# Designing a nanobody against a bacterial anti-sigma factor antagonist

A phenylalanine near the N terminus of a bacterial anti-sigma factor antagonist supplies the only aromatic ring in a patch of strand, helix and loop otherwise made of aliphatic, polar and charged residues. This protein is the target, and the binder is a nanobody, a single antibody domain with three variable loops called CDR1, CDR2 and CDR3.

Target sequence: MMFSKTVEGDAIRIEISGQLDSMTAPELRPSFEALLQENPKRIVLDLSGLRLIDSSGVGAIVSLFKQVRAAGGAFEVVGVQGQPRSIFQVLRLDRVFNIA

Starting nanobody sequence: QVQLQESGGGLVMTGGSLRLSCAVSGRTLNLLVAAWFRQAPGKEREFVSGMPLASGKTYSADSVKDRFTISRDKTKNTVYLQMNSLKPEDTAVYYCAASKKWRVDGNYDESQFNYWGQGTQVTVSS

Modelled complex:
């Protein structure tokens, strides 16, 4: 699993690739906490490289989403495909994250 | 737009200690990982120690794991390498490196690092 962060215009872009599951999601917690301390106004979560996700991974993303929105920030998910897209559709998260 | 500057190298006797410093400046908000590499004369550059900046977990090469410690001072924006029980085979140019990408599995390959310092010489005499 790979993680990256870049500034793109007025947003912070977060890329996650590989597998996001019970083995990898806990390793992102410190990075998500550091990101929230920056009080971001807009987050774009790019999941185009994400091949597999489970309930632990979904929980990590939903938790980040809730905390960004609670602080007044905007949050969207882009590039999701394959198994992760199917999971998001089953859980009715496609509209929450503005997924096409 | 990120600059790394090493300092603290020099001549030291076998069994001695040195602390290397890496001052990090410029647009540092996107950095996710820092590491130290070294290159001895006639050898390829090799990984020494690395640290994801958010967690502070440390990873070190087997040859140094009980003697060298990577650390960070967030307030000074500085990364350190504390080098203890130095041996002649530790003689090398030591490089600070950083990256905007982080491989969570801890595999520290030289090619994943985008920013490099100029290096500082460490010489361990017998």
């Amino acid at each position: 699993m790979m993680f990256s962060k870049t500034v793109e215009g007025d947003a912070i872009r977060i890329e996650i690739s590989g597998q996001l599951d019970s083995m990898t999601a806990p390793e992102l917690r410190p990075s998500f906490e550091a990101l929230l301390q920056e009080n971001p106004k807009r987050i774009v979560l790019d999941l185009s490289g994400l091949r597999l996700i489970d309930s632990s991974g979904v929980g990590a993303i939903v938790s980040l989403f809730k905390q960004v929105r609670a602080a007044g920030g905007a949050f969207e998910v882009v590039g999701v495909q394959g198994q992760p897209r199917s999971i998001f559709q089953v859980l009715r998260l496609d509209r929450v994250f503005n997924i096409a | 737009q990120v600059q790394l500057q090493e300092s603290g190298g020099g001549l030291v006797m076998t069994g001695g200690s040195l602390r290397l410093s890496c001052a990090v400046s410029g647009r540092t908000l996107n950095l996710l990982v820092a590491a130290w590499f070294r290159q001895a004369p006639g050898k390829e550059r090799e990984f020494v120690s690395g640290m994801p900046l958010a967690s502070g977990k440390t990873y070190s090469a087997d040859s140094v794991k009980d003697r060298f410690t990577i650390s960070r001072d967030k307030t000074k924006n500085t990364v350190y390498l504390q080098m203890n029980s130095l041996k002649p085979e530790d003689t090398a140019v030591y490089y600070c490196a950083a990256s905007k990408k982080w491989r969570v599995d801890g595999n520290y390959d030289e090619s994943q690092f985008n920013y490099w310092g100029q290096g500082t010489q460490v010489t361990v005499s017998s």

All structures and outcomes here are computed rather than measured, so every effect on binding is a prediction. Residues are numbered sequentially along each chain, without an antibody numbering scheme. Each variant is made from the running best and compared with it, beginning with the starting nanobody.

## Variant 1: L32Y, S55Y and R103P

Combining L32Y in CDR1, S55Y in CDR2 and R103P in CDR3 gives a variant that ranks lower than the start. It adds two large aromatic side chains and trades a positive charge for proline, which restricts the backbone. Neither nanobody can be placed reliably on the target, so contacts cannot explain the difference. The start remains the running best.

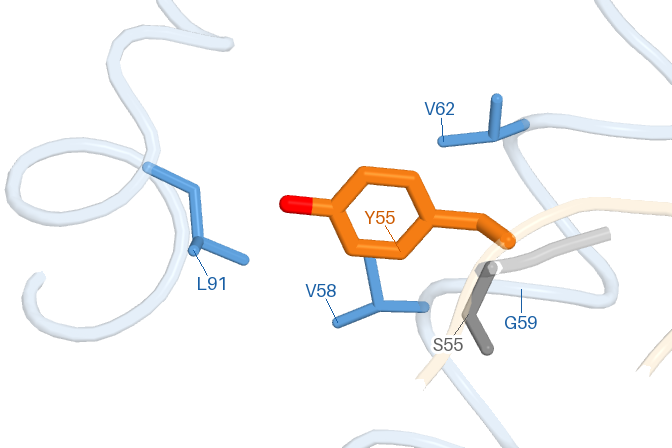
S55Y with target V58, G59, V62 and L91, the old binder laid onto the new pose, with the old side chain gray, the new one orange and target residues blue. Each close-up shows one of several predicted models, with close polar atoms joined by dashes; the discussion ignores those that don't recur across predictions.

## Variant 2: K101H

The CDR3 replacement K101H ranks higher. With lysine, the nanobody has no dependable position on the target. With histidine, it adopts a defined pose in which H101 forms a hydrogen bond to S4, on the target's N-terminal strand.

Histidine is shorter and less flexible than lysine, and its ring can donate or accept a hydrogen bond. A compact polar group plausibly suits the small serine better than a long charged chain does. K101H is carried forward.

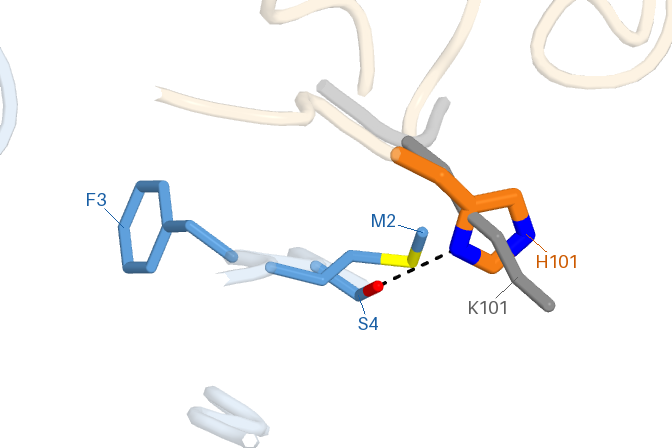
K101H beside target M2, F3 and S4.

## Variant 3: W102V

At the next CDR3 position, W102V ranks far lower. Binder W102 makes a main-chain hydrogen bond with target F3, the phenylalanine of the patch, and lies against both F3 and target E27. The valine variant has no reliable pose.

Valine retains the same backbone groups, so the loss probably comes from its side chain, which is short and branches immediately beside the main chain. It may fit this space poorly or favor another loop shape. The running best keeps W102.

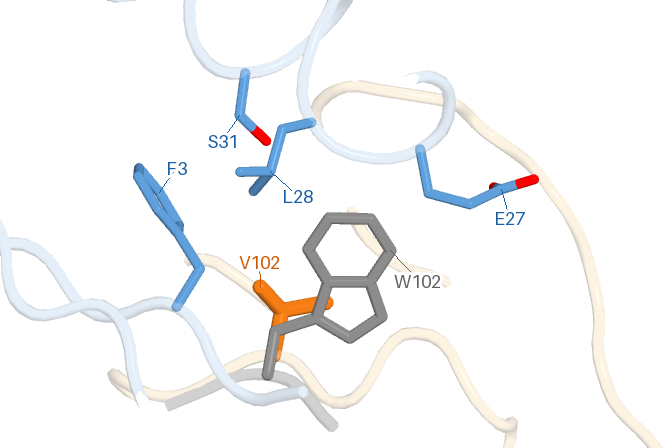
W102V with target F3, E27, L28 and S31.

## Variant 4: N30Y, K100I and V104E

Predicted affinity is much lower when N30Y in CDR1 is combined with K100I and V104E in CDR3. In the running best, binder N30 rests against target V7 and hydrogen-bonds to its backbone. Binder K100 and V104 pair their backbones with target K5 and M1, respectively, and V104 also nestles among target M1, T24 and E27. CDR3 thus runs along the target's N-terminal segment much as one strand of a sheet runs along another.

The variant no longer settles into a clear pose. Placing glutamate near target E27 could cause charge repulsion, but the three replacements cannot be judged separately. None is kept.

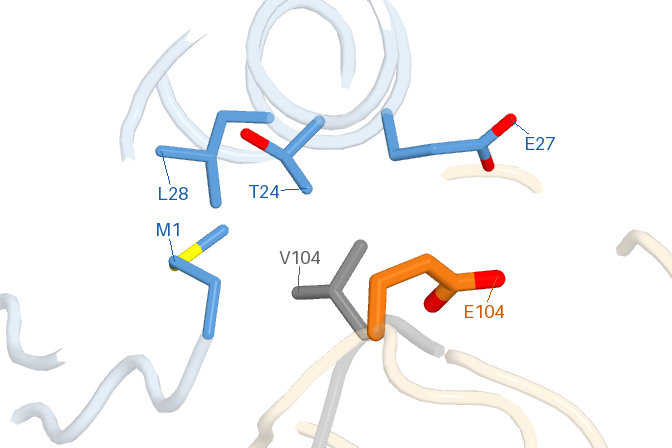
V104E with target M1, T24, E27 and L28, the variant laid onto the earlier design's pose.

## Variant 5: L32Y, R103W and V104Y

The aromatic replacements L32Y, R103W and V104Y together rank far worse. Beforehand, binder L32 lies across target F3, S4 and K5, binder R103 only grazes target M1 and M2, and binder V104 sits against target M1, T24 and E27. Afterward, the nanobody's placement is uncertain.

Positions 32 and 104 already meet the target closely, so tyrosine may be too large at either, although no single replacement can be blamed. The running best is unchanged.

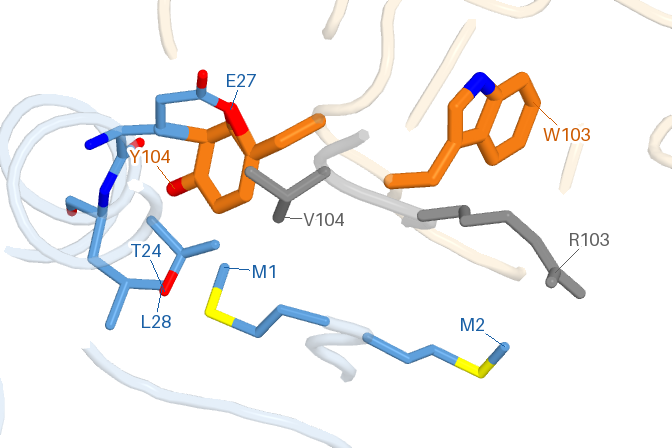
V104Y and R103W with target M1, M2, T24, E27 and L28.

## Variant 6: N30F

On its own, N30F in CDR1 is predicted to diminish binding. The binder's asparagine touches target V7 and hydrogen-bonds to its backbone, whereas the phenylalanine variant cannot be positioned with confidence.

A hydrophobic ring might seem a good neighbor for valine, but it offers no hydrogen-bonding group to an exposed backbone. The result suggests that position 30 is better served by a small polar side chain. N30 stays.

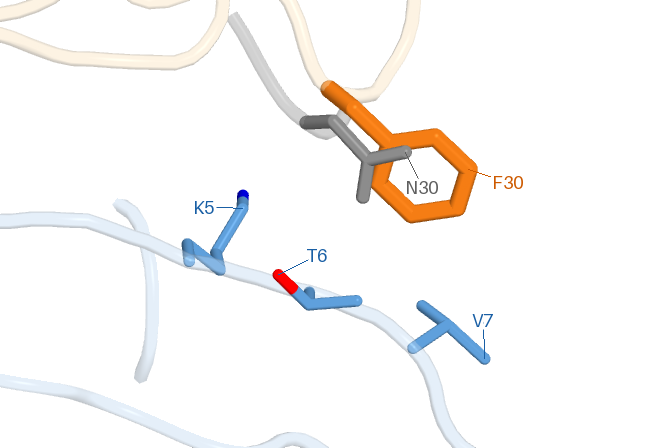
N30F near target K5, T6 and V7.

## Variant 7: K100N

The CDR3 replacement K100N is predicted to boost binding. Binder K100 meets target K5 through a hydrogen bond between their main chains. Asparagine preserves this pairing and adds a bond from its side chain to the same target backbone.

The short amide appears well placed to reinforce the strand pairing. Removing a positive charge near the target's lysine may also help. K100N joins K101H in the running best.

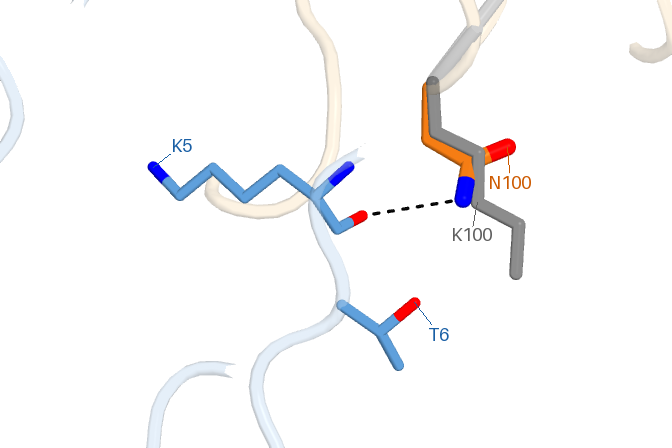
K100N alongside target K5 and T6.

## Variant 8: L32N, Y59W and N100R

A variant carrying L32N in CDR1, Y59W in CDR2 and N100R in CDR3 ranks much lower. In the running best, binder L32 covers target F3, S4 and K5, binder Y59 makes only glancing contact with target E27, and binder N100 bonds to the backbone of target K5. The variant has no trustworthy pose.

L32N puts a polar group beside the target's aromatic ring, while N100R removes the amide and restores a long positive side chain. Either could be costly, and a contribution from Y59W cannot be excluded. All three are dropped.

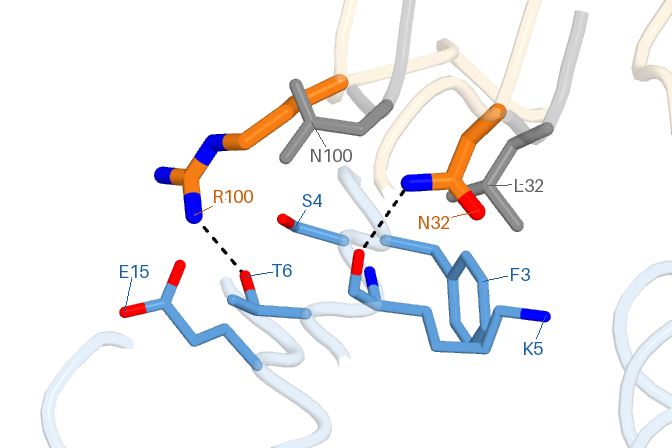
N100R and L32N with target F3, S4, K5, T6 and E15.

## Variant 9: W102V

With N100 now in the binder, W102V again ranks far worse. The tryptophan pairs with the backbone of target F3 and presses against that residue, while valine leaves the pose unresolved. The added hydrogen bonding at binder position 100 apparently cannot compensate for this change in the middle of the paired segment. W102 is retained.

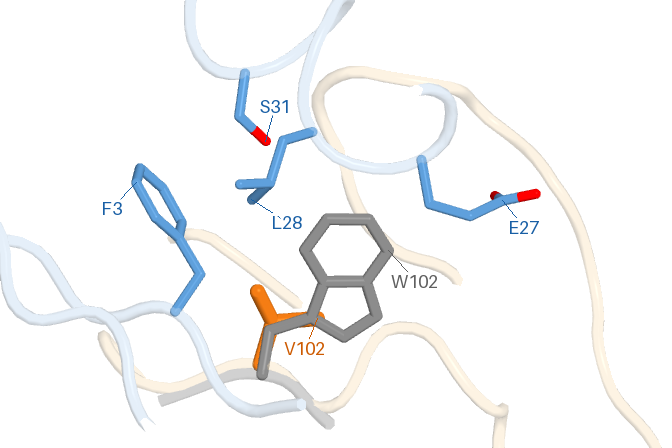
W102V among target F3, E27, L28 and S31.

## Variant 10: A54H

In CDR2, A54H ranks lower. Binder A54 touches a different part of the site, resting its methyl group against P30 and S31 in a target helix. With histidine there, no dependable pose emerges. Alanine allows a close approach to the helix, and a larger, polar ring may prevent it. The replacement is discarded.

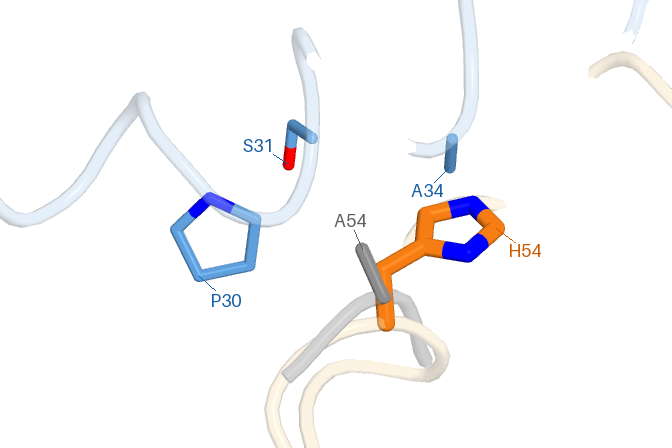
A54H next to target P30, S31 and A34.

## Variant 11: A54L

At the same position, A54L is predicted to diminish binding greatly. Alanine's contact with target P30 and S31 again gives way to an uncertain placement.

Since polar histidine and nonpolar leucine both rank below alanine, size is a more likely explanation than polarity. Added hydrophobic surface is useful only where there is room for it. The running best keeps A54.

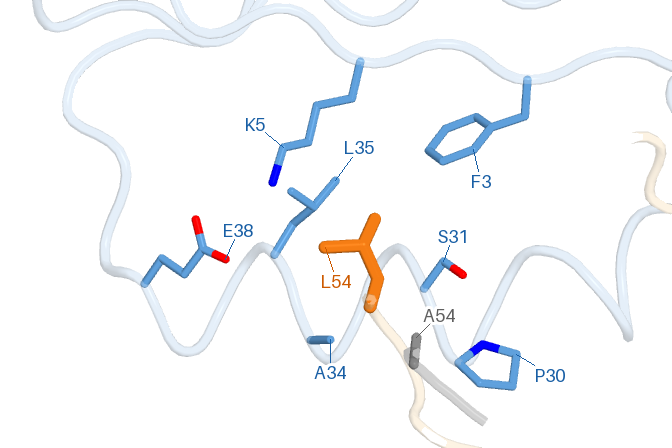
A54L with target F3, K5, P30, S31, A34, L35 and E38.

## Variant 12: L29R

Predicted affinity is higher with L29R in CDR1. Binder L29 contributes a hydrogen bond from its backbone to target K5. Arginine keeps that bond, lies against target V7 and forms a salt bridge with target E38.

Both parts of arginine seem useful here: its hydrocarbon stem can cover a nonpolar residue while its charged tip reaches an acid on the helix. Leucine has neither the length nor the charge for this. L29R is carried forward.

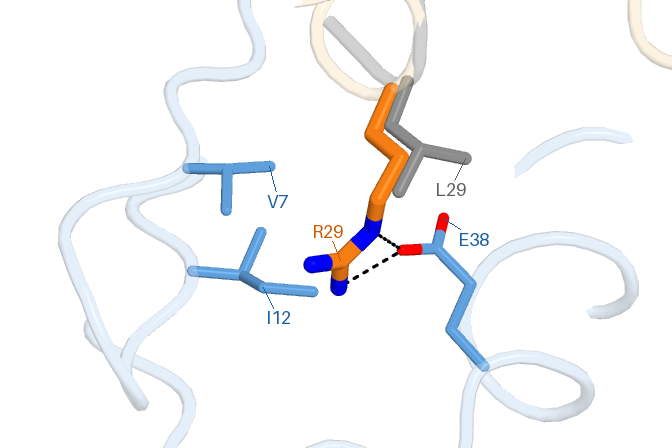
L29R with target V7, I12 and E38.

## Variant 13: V104L

The CDR3 replacement V104L ranks far lower. Like valine, leucine pairs with the backbone of target M1 and sits against target M1 and E27, and it also reaches target L28.

These contacts do not explain the large drop. The longer side chain may introduce strain, but that is conjecture. Touching more of the target does not guarantee a better rank, and V104 stays.

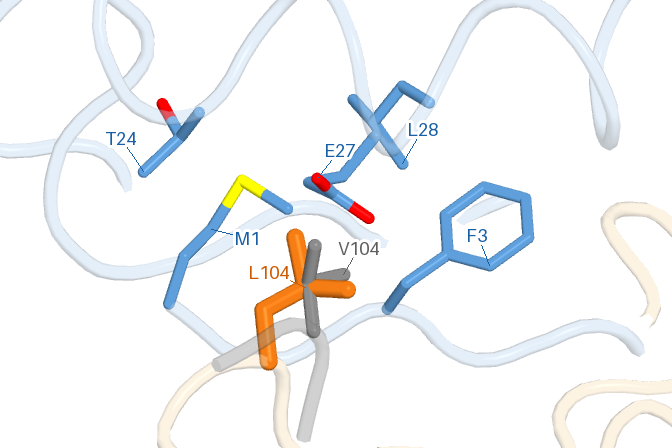
V104L amid target M1, F3, T24, E27 and L28.

## Variant 14: W102V

In the binder that now carries R29, W102V ranks worse. This time the pose survives, and valine retains both the main-chain hydrogen bond and the packing that tryptophan makes with target F3.

The penalty is smaller than before, perhaps because R29 helps hold the nanobody in place. The unchanged contacts do not account for the remaining cost. The size of a replacement's effect can therefore depend on the surrounding sequence. W102 remains in the running best.

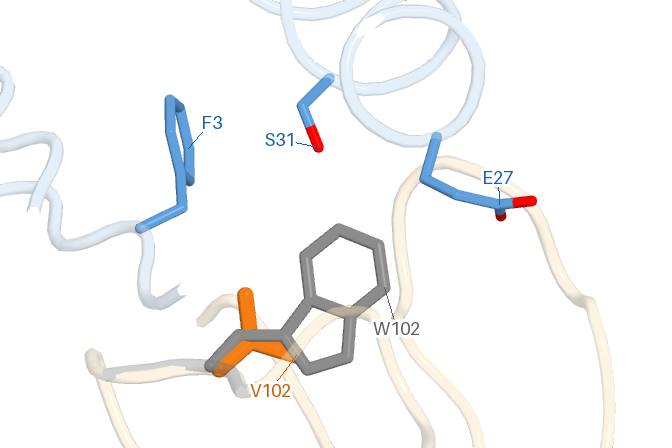
W102V beside target F3, E27 and S31.

## Variant 15: H101N

H101N in CDR3 ranks about the same as the running best. Asparagine forms a hydrogen bond to target S4, just as histidine does. Taken with K101H, this suggests that the position suits a compact polar side chain and has no special need for a ring. H101 is kept.

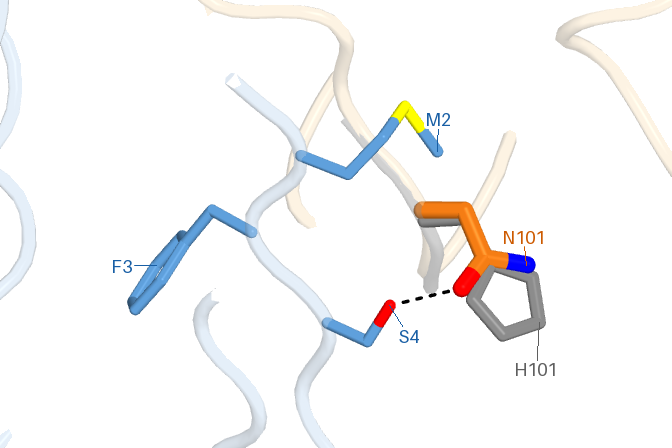
H101N with target M2, F3 and S4.

## Variant 16: L32V

The CDR1 replacement L32V ranks better. Leucine contacts target F3, S4 and K5, whereas valine keeps F3 and K5 and withdraws from S4. Nearby, binder H101 loses its hydrogen bond to target S4 and comes to rest against target M2.

The smaller hydrophobic side chain may let the loops settle more comfortably on the strand, though this exchange of contacts does not establish a cause. That reading is compatible with the lower ranks of the combinations containing bulky tyrosine or polar asparagine here. L32V is carried forward.

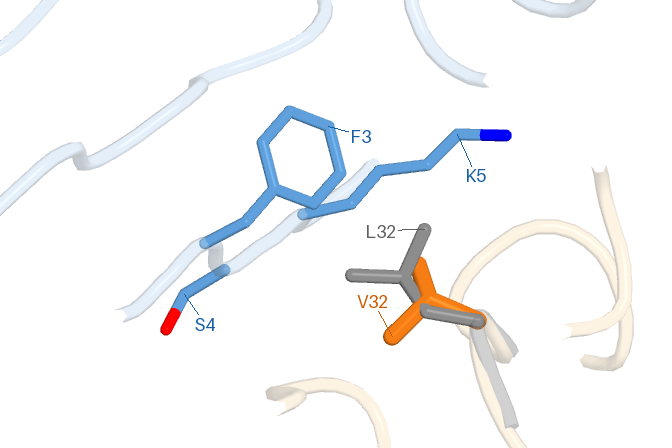
L32V against target F3, S4 and K5.

## Variant 17: N30S, Y59G and W102L

Together, N30S in CDR1, Y59G in CDR2 and W102L in CDR3 rank higher. Binder S30 preserves asparagine's hydrogen bond to the backbone of target V7. Neither tyrosine nor glycine at binder position 59 has a persistent target contact. By this stage, binder W102 holds only its main-chain bond with target F3, which leucine maintains. Elsewhere, binder H101 regains its hydrogen bond to target S4, and binder A54 loses contact with target S31.

No replacement can take the credit alone. Still, tryptophan is evidently dispensable in this setting. Leucine is longer than valine and branches farther from the backbone, which may be why it is accommodated. All three replacements are kept.

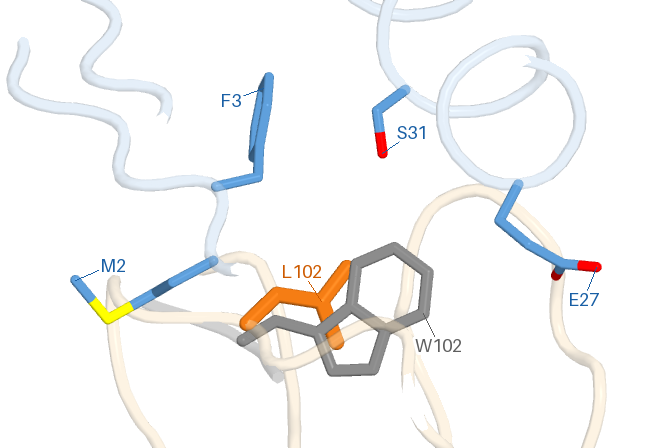
W102L with target M2, F3, E27 and S31.

## The resulting nanobody

Variant 17 is the overall best. It carries L29R, N30S, L32V, Y59G, K100N, K101H and W102L, ranks far higher than the start and has a confidently predicted interface.

Final nanobody sequence: QVQLQESGGGLVMTGGSLRLSCAVSGRTRSLVVAAWFRQAPGKEREFVSGMPLASGKTGSADSVKDRFTISRDKTKNTVYLQMNSLKPEDTAVYYCAASNHLRVDGNYDESQFNYWGQGTQVTVSS

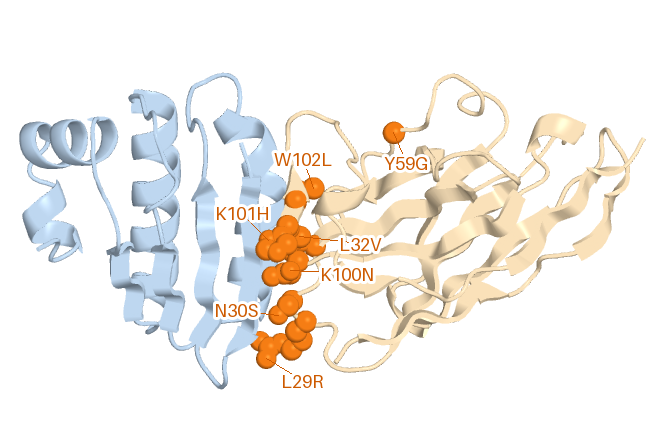
The whole final complex, with the target pale blue, the binder pale orange and side chains that differ from the start shown as orange spheres.

## What this target wants from a binder

The predictions favor a CDR3 that pairs with the target's N-terminal backbone, joining binder positions 100, 102 and 104 to target K5, F3 and M1. Asparagine at 100 reinforces that pairing, and histidine or asparagine at 101 supplies a hydrogen bond to target S4. Binder position 102 accommodates tryptophan or, in the final combination, leucine, while 104 does best with valine against target M1 and E27.

Around this core, the favored CDR1 has arginine at 29 to reach target V7 and E38, a small polar residue at 30 for the backbone of target V7, and a compact hydrophobic residue at 32 against target F3 and K5. In CDR2, the small residues A54 and S55 lie against target P30.

The predictions disfavor binder replacements that put phenylalanine at 30, larger side chains at 54, valine at 102 or leucine at 104, and lysine ranks below the shorter polar residues at 100 and 101. Tyrosine or asparagine at 32 and glutamate or tyrosine at 104 are also suspect, although that evidence comes only from combined replacements.